# Lecture Notes: A Nanobody Against an SgcJ/EcaC Family Oxidoreductase

The target is an SgcJ/EcaC family oxidoreductase from Alteromonadales, and the sequence shown may be one domain of it. The binder is a nanobody. Residues are numbered sequentially along each chain.

Target sequence: MSQQEVQAKLERWASAFADLTTANICALYDDNASLWGTVSSRKRDSPELIKDYFSQIFTFEDRQVQINSSDIRIFGNVAICNGLYTLHWNKDGKTLTTSARFSIVYRKQNRGWLIVEHHSSAVPTEL

Starting binder sequence: EVQLVESGGGLVQTGGSLRLSCTASGSITDFFEMGWYRQVPGTQYELVAGITYNGSTYYEDSVKGRFTISRDNAKNTLYLQMNSLKPEDTGMYYCAGILIETAFQSWGQGTQVTVSS

Here is the predicted structure of the unmutated complex.
């Protein structure tokens, strides 16, 4: 079913975040996708820009992501997935965690569901 | 709380050059991404140039070839070299960076750049 397929794609994104290289995570994005990454103020709206963003992220070791919640709404061949995830990474031996809110838009094509829009922002700590 | 302080702004003739500096109160390596933004009065902030954690740089189309962003980690300073300045480059220039630990953006107070005809 479409919900199960989209959920599996979200879980594959989470798994690819921990990979040694960017190849698998970048392959989840459509060629016309855009990304607003958690730690970048620049819109990444080409394959090269998306690869550049993940190349920065992949300089940190021990990367993991925990999907804390997800909600999937299907609109024909488009799906909107949003929720919360916790990003784990390591800088200079210090383990860091970042709680973030995400919205991911998927579009189903011949090769299955690809990300066409991904927005991730840190959860505010105080306003 | 990390503070960012800009300097190096001023008045310059068309075709002239300025070098902006941004000094961090902590370590500049605490930022995942840093950049320079500008605001012409009555407009939104515009990203001018940015530098990523691994040192890759990017520029707004209107400044490519004229502006160069760089950093000196030992001095905790981010730079913007501005050459071939035009009147449309006039504005308040801000240094900003995204802290790795919090993923929140920190902003400086700004430095004025004025380019006369």
């Amino acid at each position: 079913m479409s919900q199960q397929e989209v959920q599996a794609k979200l879980e594959r994104w989470a798994s690819a975040f921990a990979d040694l290289t960017t190849a698998n995570i970048c392959a989840l994005y459509d060629d016309n996708a855009s990304l607003w990454g958690t730690v970048s103020s620049r819109k990444r709206d080409s394959p090269e820009l998306i690869k550049d963003y993940f190349s920065q992220i992949f300089t940190f070791e021990d990367r993991q992501v925990q999907i804390n919640s997800s909600d999937i709404r299907i609109f024909g061949n488009v799906a909107i997935c949003n929720g919360l995830y916790t990003l784990h990474w390591n800088k200079d031996g210090k383990t860091l965690t970042t709680s973030a809110r995400f919205s991911i838009v998927y579009r189903k094509q011949n090769r299955g569901w690809l990300i066409v829009e991904h927005h991730s922002s840190a959860v505010p700590t105080e306003l | 709380e990390v503070q960012l302080v800009e300097s190096g702004g001023g008045l310059v003739q068309t075709g002239g050059s300025l070098r902006l500096s941004c000094t961090a109160s902590g370590s500049i390596t605490d930022f995942f991404e840093m950049g320079w933004y500008r605001q012409v009065p009555g407009t939104q902030y515009e990203l001018v140039a940015g530098i990523t954690y691994n040192g890759s740089t990017y520029y707004e189309d209107s400044v490519k070839g004229r502006f160069t962003i760089s950093r000196d980690n030992a001095k905790n300073t981010l730079y913007l070299q501005m050459n071939s300045l035009k009147p449309e480059d006039t504005g308040m220039y801000y240094c900003a960076g995204i802290l790795i630990e919090t993923a929140f953006q920190s902003w400086g107070q700004g430095t004025q750049v004025t380019v006369s005809s």

Every structure and every outcome below was computed, none was measured, and whether any of these designs really binds is unknown.

## CDR3 at the target's Val39 loop

Step 1 made one mutation, Ile98 to Val, in the binder's CDR3. In the starting design, which served as the first template, Ile98 packed against the target's Val39, Ser40 and Ser41.

The mutation was computed to be favorable, and Val98 was carried into the template. The shorter side chain kept Val39 but let go of the two serines. Around it, the binder's Phe32 now packed on Ser40, Ala103 on Thr38, and the backbone of Thr29 hydrogen-bonded to Lys91, while Tyr53 lost a backbone hydrogen bond to Gln56. A plausible reading is that the smaller residue let its neighbors settle better.

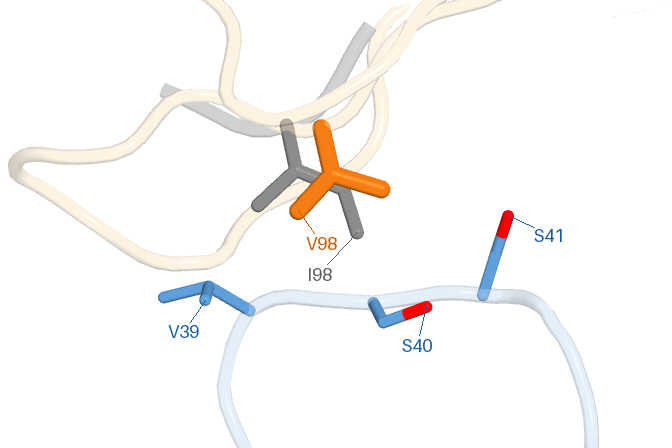
Close-up of Ile98 to Val, with the old side chain in gray, the new one in orange, and target residues Val39, Ser40 and Ser41 in blue. These views use one predicted model apiece and draw its polar contacts as dashes; the text goes by what most predictions agree on, which may be fewer bonds.

## CDR1 and CDR2 around Lys91 and Arg42

Step 2 paired Asp30 to Thr in CDR1 with Tyr58 to Phe in CDR2. Asp30 formed a salt bridge with the target's Lys91, and Tyr58 packed on the target's Arg42.

The pair scored far below the template, which stayed unchanged. Phe58 still packed on Arg42, but Thr30 had no steady contact with the target. Phe32 also lost its packing on the target's Ser40 and Tyr53, though Phe104 gained some on Pro124. The missing negative charge opposite Lys91 is the likelier cause, but the two mutations were not tested apart.

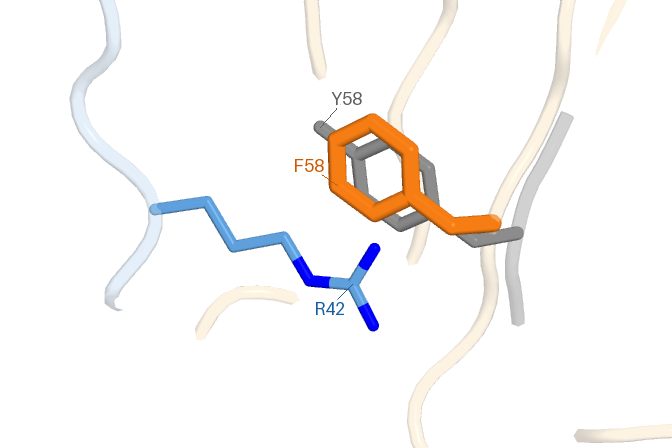
Close-up of Tyr58 to Phe, with target residue Arg42.

Step 3 stayed in CDR2 with Tyr53 to Trp and Ser56 to Asp. Tyr53 packed on the target's Phe60 and Lys91, while Ser56 had no steady partner.

Together the mutations were computed to be unfavorable, and the template was kept. Trp53 held on to Phe60 but not Lys91. Asp56 sat close to the target's Asp52, which carries the same charge, and the neighboring Asn54 lost its hydrogen bonds to Gln56. Repulsion between the two acids may have contributed; this pair alone could not show how much was due to the tryptophan.

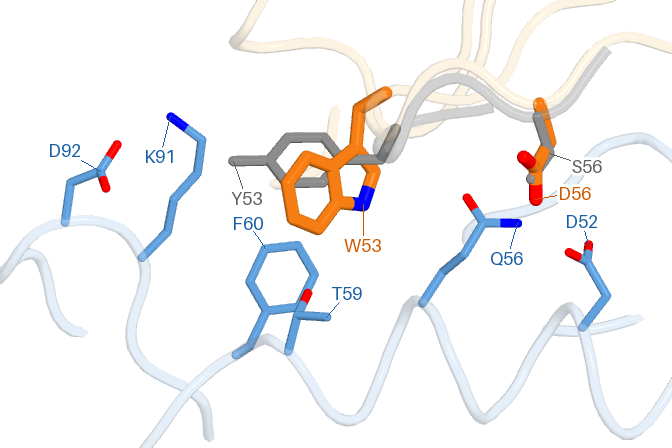
Close-up of Tyr53 to Trp and Ser56 to Asp, with target residues Asp52, Gln56, Thr59, Phe60, Lys91 and Asp92.

## CDR1 and CDR3 at the serine-arginine loop

Step 4 combined Glu33 to Asp in CDR1 with Gln105 to Arg in CDR3. Glu33 formed a salt bridge with the target's Arg44, packed on and hydrogen-bonded to Ser40, and hydrogen-bonded to the backbone of Ser41. Gln105 only grazed Ser41.

This pair scored above the template and became part of it. Asp33 kept all those contacts and added hydrogen bonds to the Ser41 side chain and the Arg42 backbone; Arg105 hydrogen-bonded to Ser41. The backbones of Thr29 and Phe31 now both hydrogen-bonded to Gln56, although Tyr37 lost its hydrogen bond to Ser41. Perhaps the shorter acid kept the needed charge in a better-fitting size, but the share owed to Arg105 is unknown.

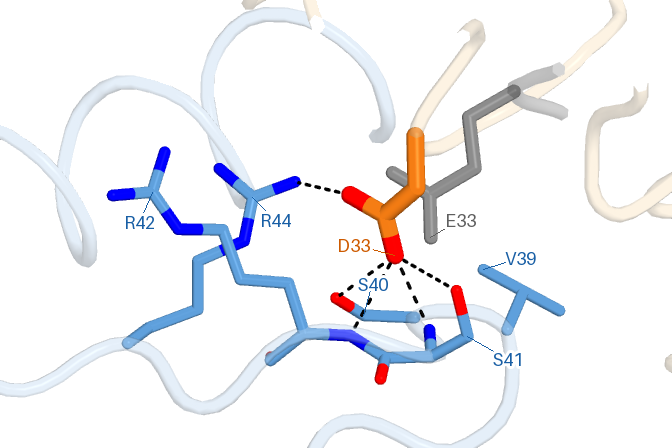
Close-up of Glu33 to Asp, with target residues Val39, Ser40, Ser41, Arg42 and Arg44.

## CDR2 over the target's helix

Step 5 tried Ser56 to Asp by itself. Ser56 still had no steady contact with the target.

The variant scored far below the template, so Ser56 remained. Asp56 again lay near the target's Asp52. Elsewhere, Asp30 lost both its packing on Lys91 and its salt bridge with it, while Tyr53 gained packing on Phe60. With no second mutation to share the blame, like-charge repulsion is a reasonable inference in this template.

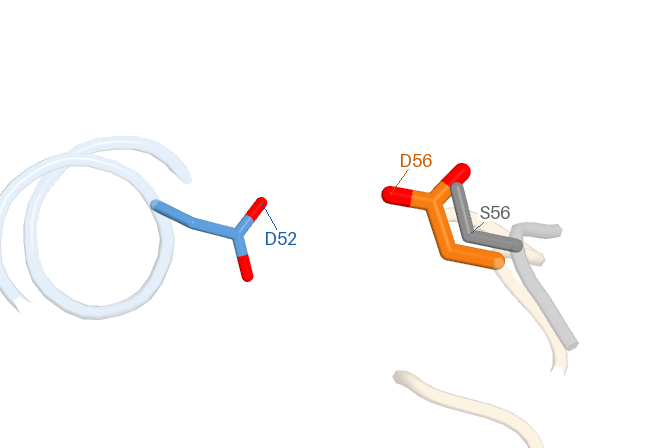
Close-up of Ser56 to Asp, with the old binder laid onto the new pose and target residue Asp52 drawn.

Step 6 brought Tyr53 to Phe and Tyr58 to Glu. By now Tyr53 packed on the target's Ser55, Gln56 and Thr59, and its backbone hydrogen-bonded to Asp52. Tyr58 packed on Arg42.

The double mutation was computed to be favorable, and both residues entered the template. Phe53 reproduced every contact of the tyrosine. Glu58 kept the packing on Arg42 and added a salt bridge with it. Ser56 now hydrogen-bonded to Arg42 and Thr52 packed on it, while Asp33 gave up its packing on Ser40 and a hydrogen bond to Ser41. The new pairing of opposite charges is the most visible candidate for the gain.

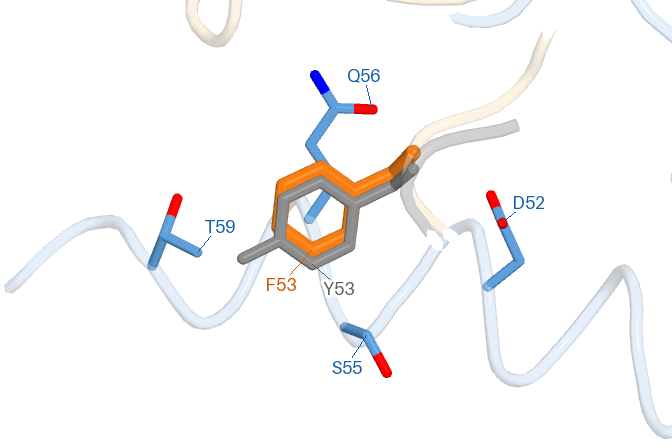
Close-up of Tyr53 to Phe, with target residues Asp52, Ser55, Gln56 and Thr59.

Step 7 took Phe53 back to Tyr, leaving Glu58 in place. Phe53 packed on Ser55, Gln56 and Thr59, with its backbone hydrogen-bonded to Asp52.

The result was level with the template, which did not change. Tyr53 made the same contacts, and its hydroxyl found no listed partner on the target, which may be why it mattered so little. The comparison also suggests that Glu58 supplied most of the gain in step 6.

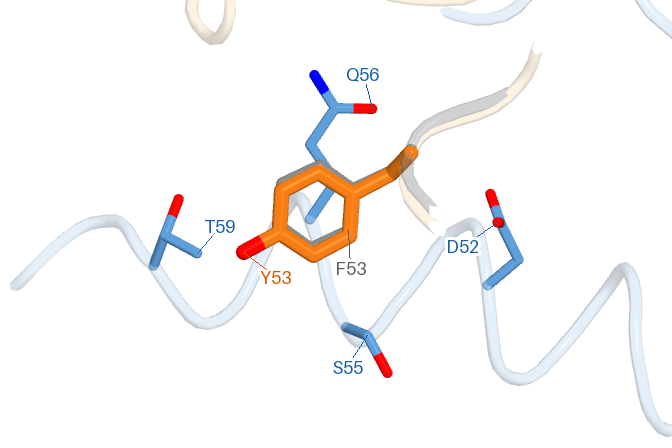
Close-up of Phe53 to Tyr, with target residues Asp52, Ser55, Gln56 and Thr59.

## CDR1 between the helix and the arginines

Step 8 joined Phe32 to Leu with Asp33 to His. Phe32 packed on the target's Val39, Tyr53, Gln56 and Ile57. Asp33 formed a salt bridge with Arg44, packed on Arg42, and hydrogen-bonded to Ser40 and to the backbones of Ser41 and Arg42.

The pair scored far below the template and was dropped. The model could not place the variant with confidence, so there are no new contacts to compare. Removing a negative charge beside two arginines probably hurt, but losing the aromatic ring at 32 may have as well.

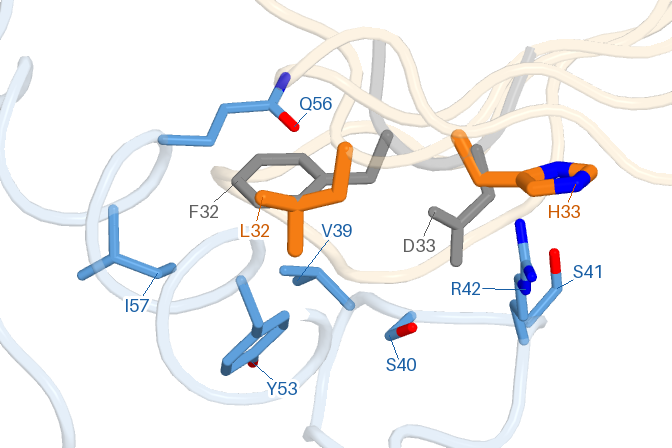
Close-up of Phe32 to Leu and Asp33 to His, with the variant laid onto the template's pose and target residues Val39, Ser40, Ser41, Arg42, Tyr53, Gln56 and Ile57 drawn.

## CDR2 revisited, with Glu58 in place

Step 9 combined Phe53 to Tyr with Ser56 to Asp. Phe53 had its usual contacts with Asp52, Ser55, Gln56 and Thr59, and Ser56 now hydrogen-bonded to Arg42 through both backbone and side chain.

The outcome was about even with the template, which was retained. Tyr53 repeated the phenylalanine's contacts. Asp56 formed a salt bridge with Arg42 and packed on Leu49, rather than sitting close to Asp52 as it had in step 5. The new salt bridge may have made up for the lost hydrogen bonds.

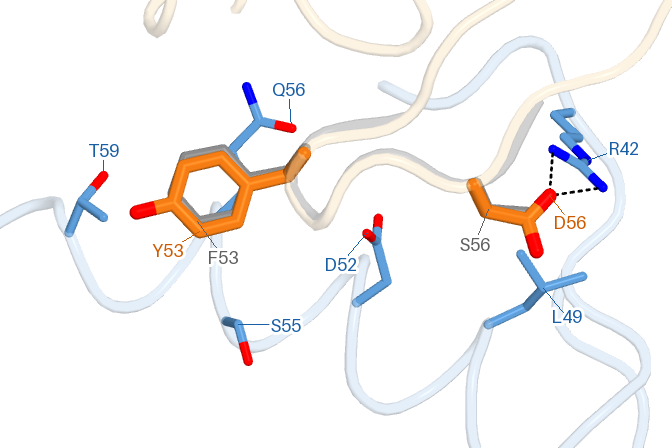
Close-up of Phe53 to Tyr and Ser56 to Asp, with target residues Arg42, Leu49, Asp52, Ser55, Gln56 and Thr59.

Step 10 changed Phe53 to Gln, again starting from the ring that packed on Ser55, Gln56 and Thr59.

This mutation was computed to be strongly unfavorable, and Phe53 stayed. Gln53 touched only Gln56, by packing and a backbone hydrogen bond. The backbones of Thr29 and Phe31 lost their hydrogen bonds to that same target residue. A flexible polar chain was probably a poor substitute for an aromatic ring here.

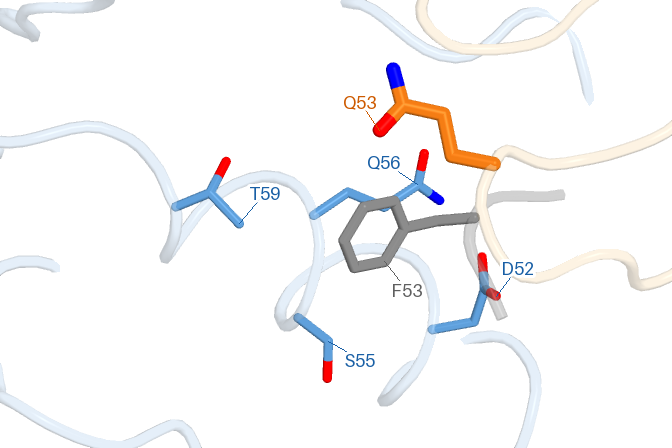
Close-up of Phe53 to Gln, with target residues Asp52, Ser55, Gln56 and Thr59.

Step 11 moved one residue back, with Thr52 to Gln. Thr52 packed on the target's Arg42 and hydrogen-bonded to Asp52.

The variant scored far below the template and was not kept. Gln52 did find hydrogen bonds, to Arg44 and Gln56, but Asp33 lost its hydrogen bond to Ser40, and the backbones of Thr29 and Phe31 lost theirs to Gln56. The longer side chain may have disturbed its neighbors more than its own new bonds repaid.

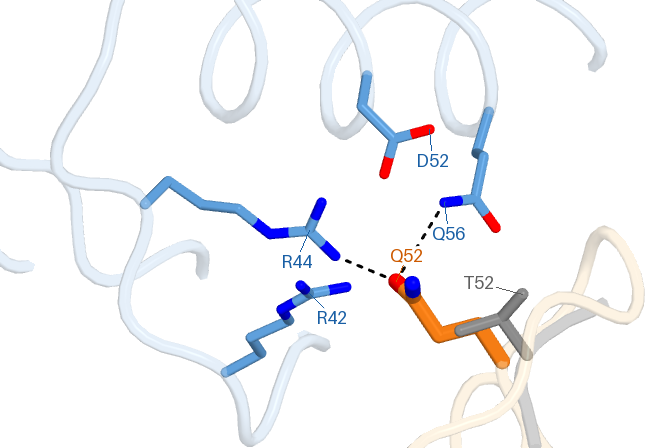
Close-up of Thr52 to Gln, with the old binder laid onto the new pose and target residues Arg42, Arg44, Asp52 and Gln56 drawn.

## CDR1 and its neighboring loops

Step 12 paired Phe32 to Ile with Glu101 to Trp in CDR3. Phe32 packed on Val39, Tyr53, Gln56 and Ile57 of the target; Glu101 formed a salt bridge with Lys94 and packed on Leu96.

Together they were computed to be unfavorable, and the template stood. Ile32 lost Ile57 but reached Ser40. Trp101 packed on Phe60 and Leu96, without the salt bridge. Losing the charge opposite Lys94 may explain part of the drop, though the change at 32 cannot be excluded.

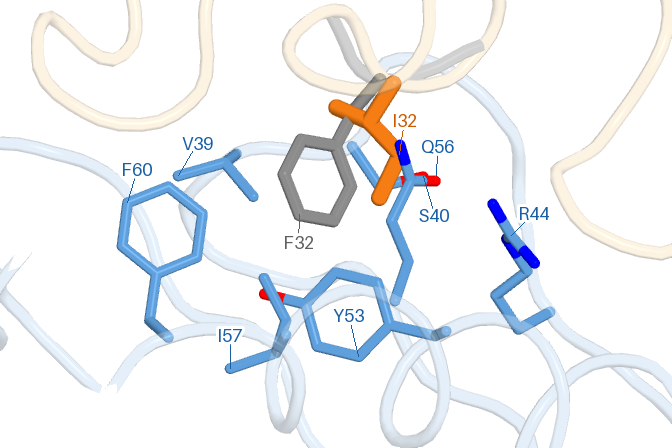
Close-up of Phe32 to Ile, with target residues Val39, Ser40, Arg44, Tyr53, Gln56, Ile57 and Phe60.

Step 13 placed tyrosine at two positions, Phe32 to Tyr and Phe53 to Tyr. Both rings packed on the target's helix, Phe32 on Tyr53, Gln56 and Ile57, and Phe53 on Ser55, Gln56 and Thr59.

The double variant scored far below the template and went no further. Its contacts do not explain this: Tyr32 kept all its packing and added hydrogen bonds to the backbones of the target's Tyr53 and Ile57, while Tyr53 lost only Thr59. Since Tyr53 alone had been neutral, suspicion falls on Tyr32, whose polar hydroxyl may be costly in a largely nonpolar spot.

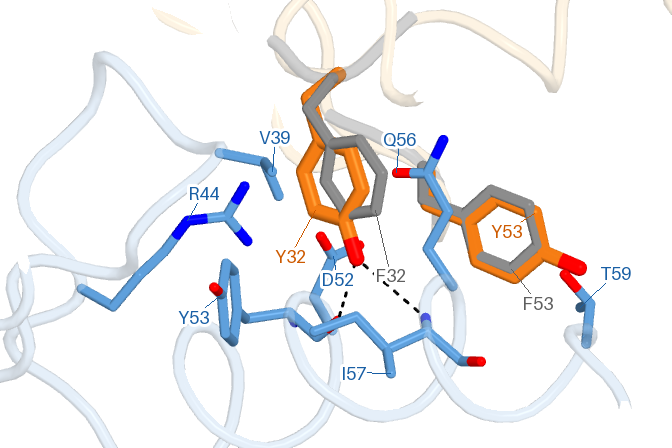
Close-up of Phe32 to Tyr and Phe53 to Tyr, with target residues Val39, Arg44, Asp52, Tyr53, Gln56, Ile57 and Thr59.

Step 14 changed Phe53 to Ile, exchanging the ring over Ser55, Gln56 and Thr59 for a branched aliphatic chain.

It scored far below the template, and Phe53 remained. No reliable placement emerged, so the new contacts are unknown. Isoleucine is greasy but not aromatic, which suggests that hydrophobicity alone was not enough.

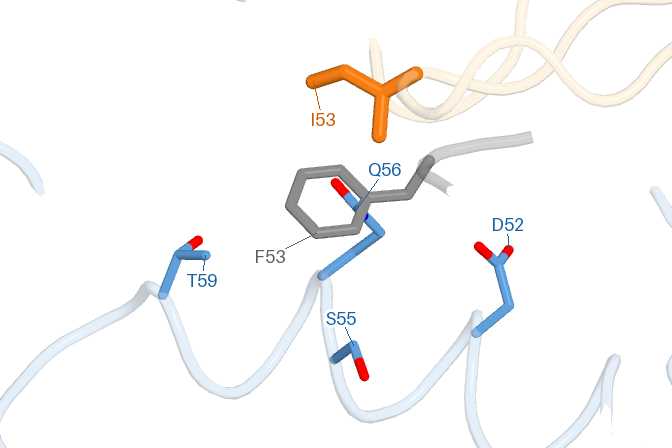
Close-up of Phe53 to Ile, with target residues Asp52, Ser55, Gln56 and Thr59.

Step 15 combined Asp33 to Gln with Ser56 to Asp. Asp33 held its salt bridge with Arg44 and its hydrogen bonds along residues 40 to 42 of the target; Ser56 hydrogen-bonded to Arg42.

The pair was computed to be strongly unfavorable and was set aside. Again the variant could not be placed with confidence. Asp56 had been tolerated in step 9, so the loss of charge at 33 is the likelier cause, though not a proven one.

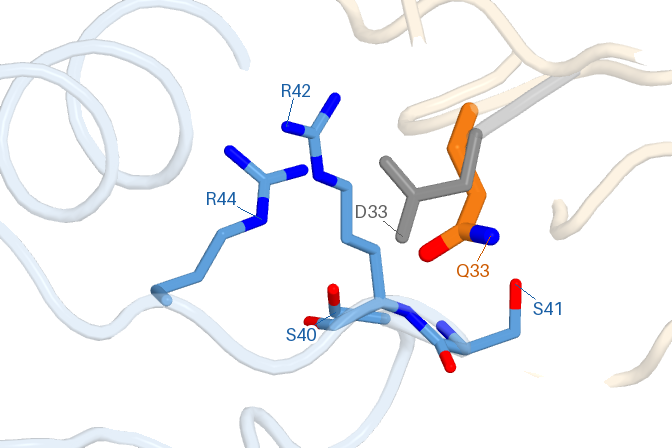
Close-up of Asp33 to Gln, with the variant laid onto the template's pose and target residues Ser40, Ser41, Arg42 and Arg44 drawn.

Step 16 tested Ser27 to Gln, at the start of CDR1, where Ser27 made only fleeting contact with the target's Lys91.

The variant scored about the same as the template, which was left alone. Gln27 made no steady contact either. With so little interaction to lose, a small effect is unsurprising.

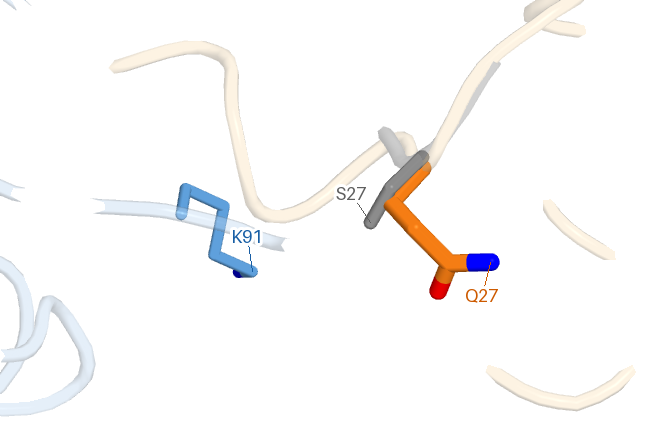
Close-up of Ser27 to Gln, with target residue Lys91.

## The final complex

The best design overall was the template formed in step 6. It carries Glu33 to Asp, Tyr53 to Phe, Tyr58 to Glu, Ile98 to Val and Gln105 to Arg, and it scored far above the starting design.

Final binder sequence: EVQLVESGGGLVQTGGSLRLSCTASGSITDFFDMGWYRQVPGTQYELVAGITFNGSTEYEDSVKGRFTISRDNAKNTLYLQMNSLKPEDTGMYYCAGVLIETAFRSWGQGTQVTVSS

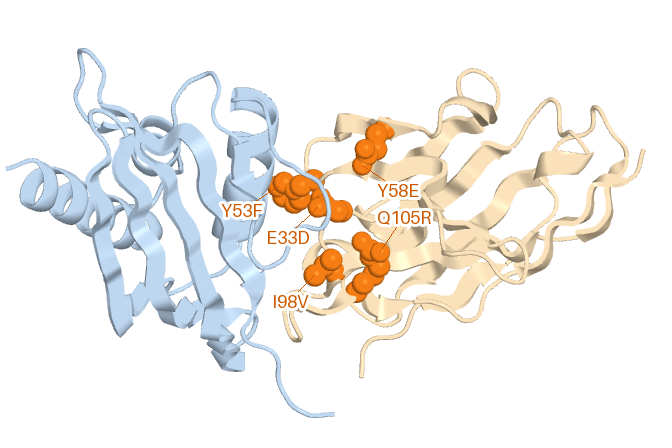
The whole final complex, with the target in pale blue, the binder in pale orange, and the side chains that differ from the start shown as orange spheres.

## What this target wants from a binder

The predictions favor acidic side chains facing the target's basic residues. Asp33 answers Arg44 and Arg42, Glu58 answers Arg42, Asp30 answers Lys91, and Glu101 answers Lys94. The case for Glu58 is the clearest. Neutral or possibly neutral replacements at 30, 33 and 101 all scored lower, but always beside a second mutation.

Position 53 calls for an aromatic ring over Ser55, Gln56 and Thr59. Phenylalanine and tyrosine were equivalent there, while glutamine and isoleucine were each much worse; tryptophan remains unsettled because it was tried only with Asp56. At 32, phenylalanine is the safest choice, since leucine, isoleucine and tyrosine all appeared in losing pairs, though none was tested alone.

Small residues are favored at two places: threonine at 52, where glutamine did badly, and valine at 98. Serine suits 56. An acid there is best avoided when it would face Asp52, although it was tolerated once Glu58 was present and Arg42 was within reach. Position 27 appears permissive, and the value of Arg105 is open, because it was never separated from Asp33 and shows no steady contact in the final model.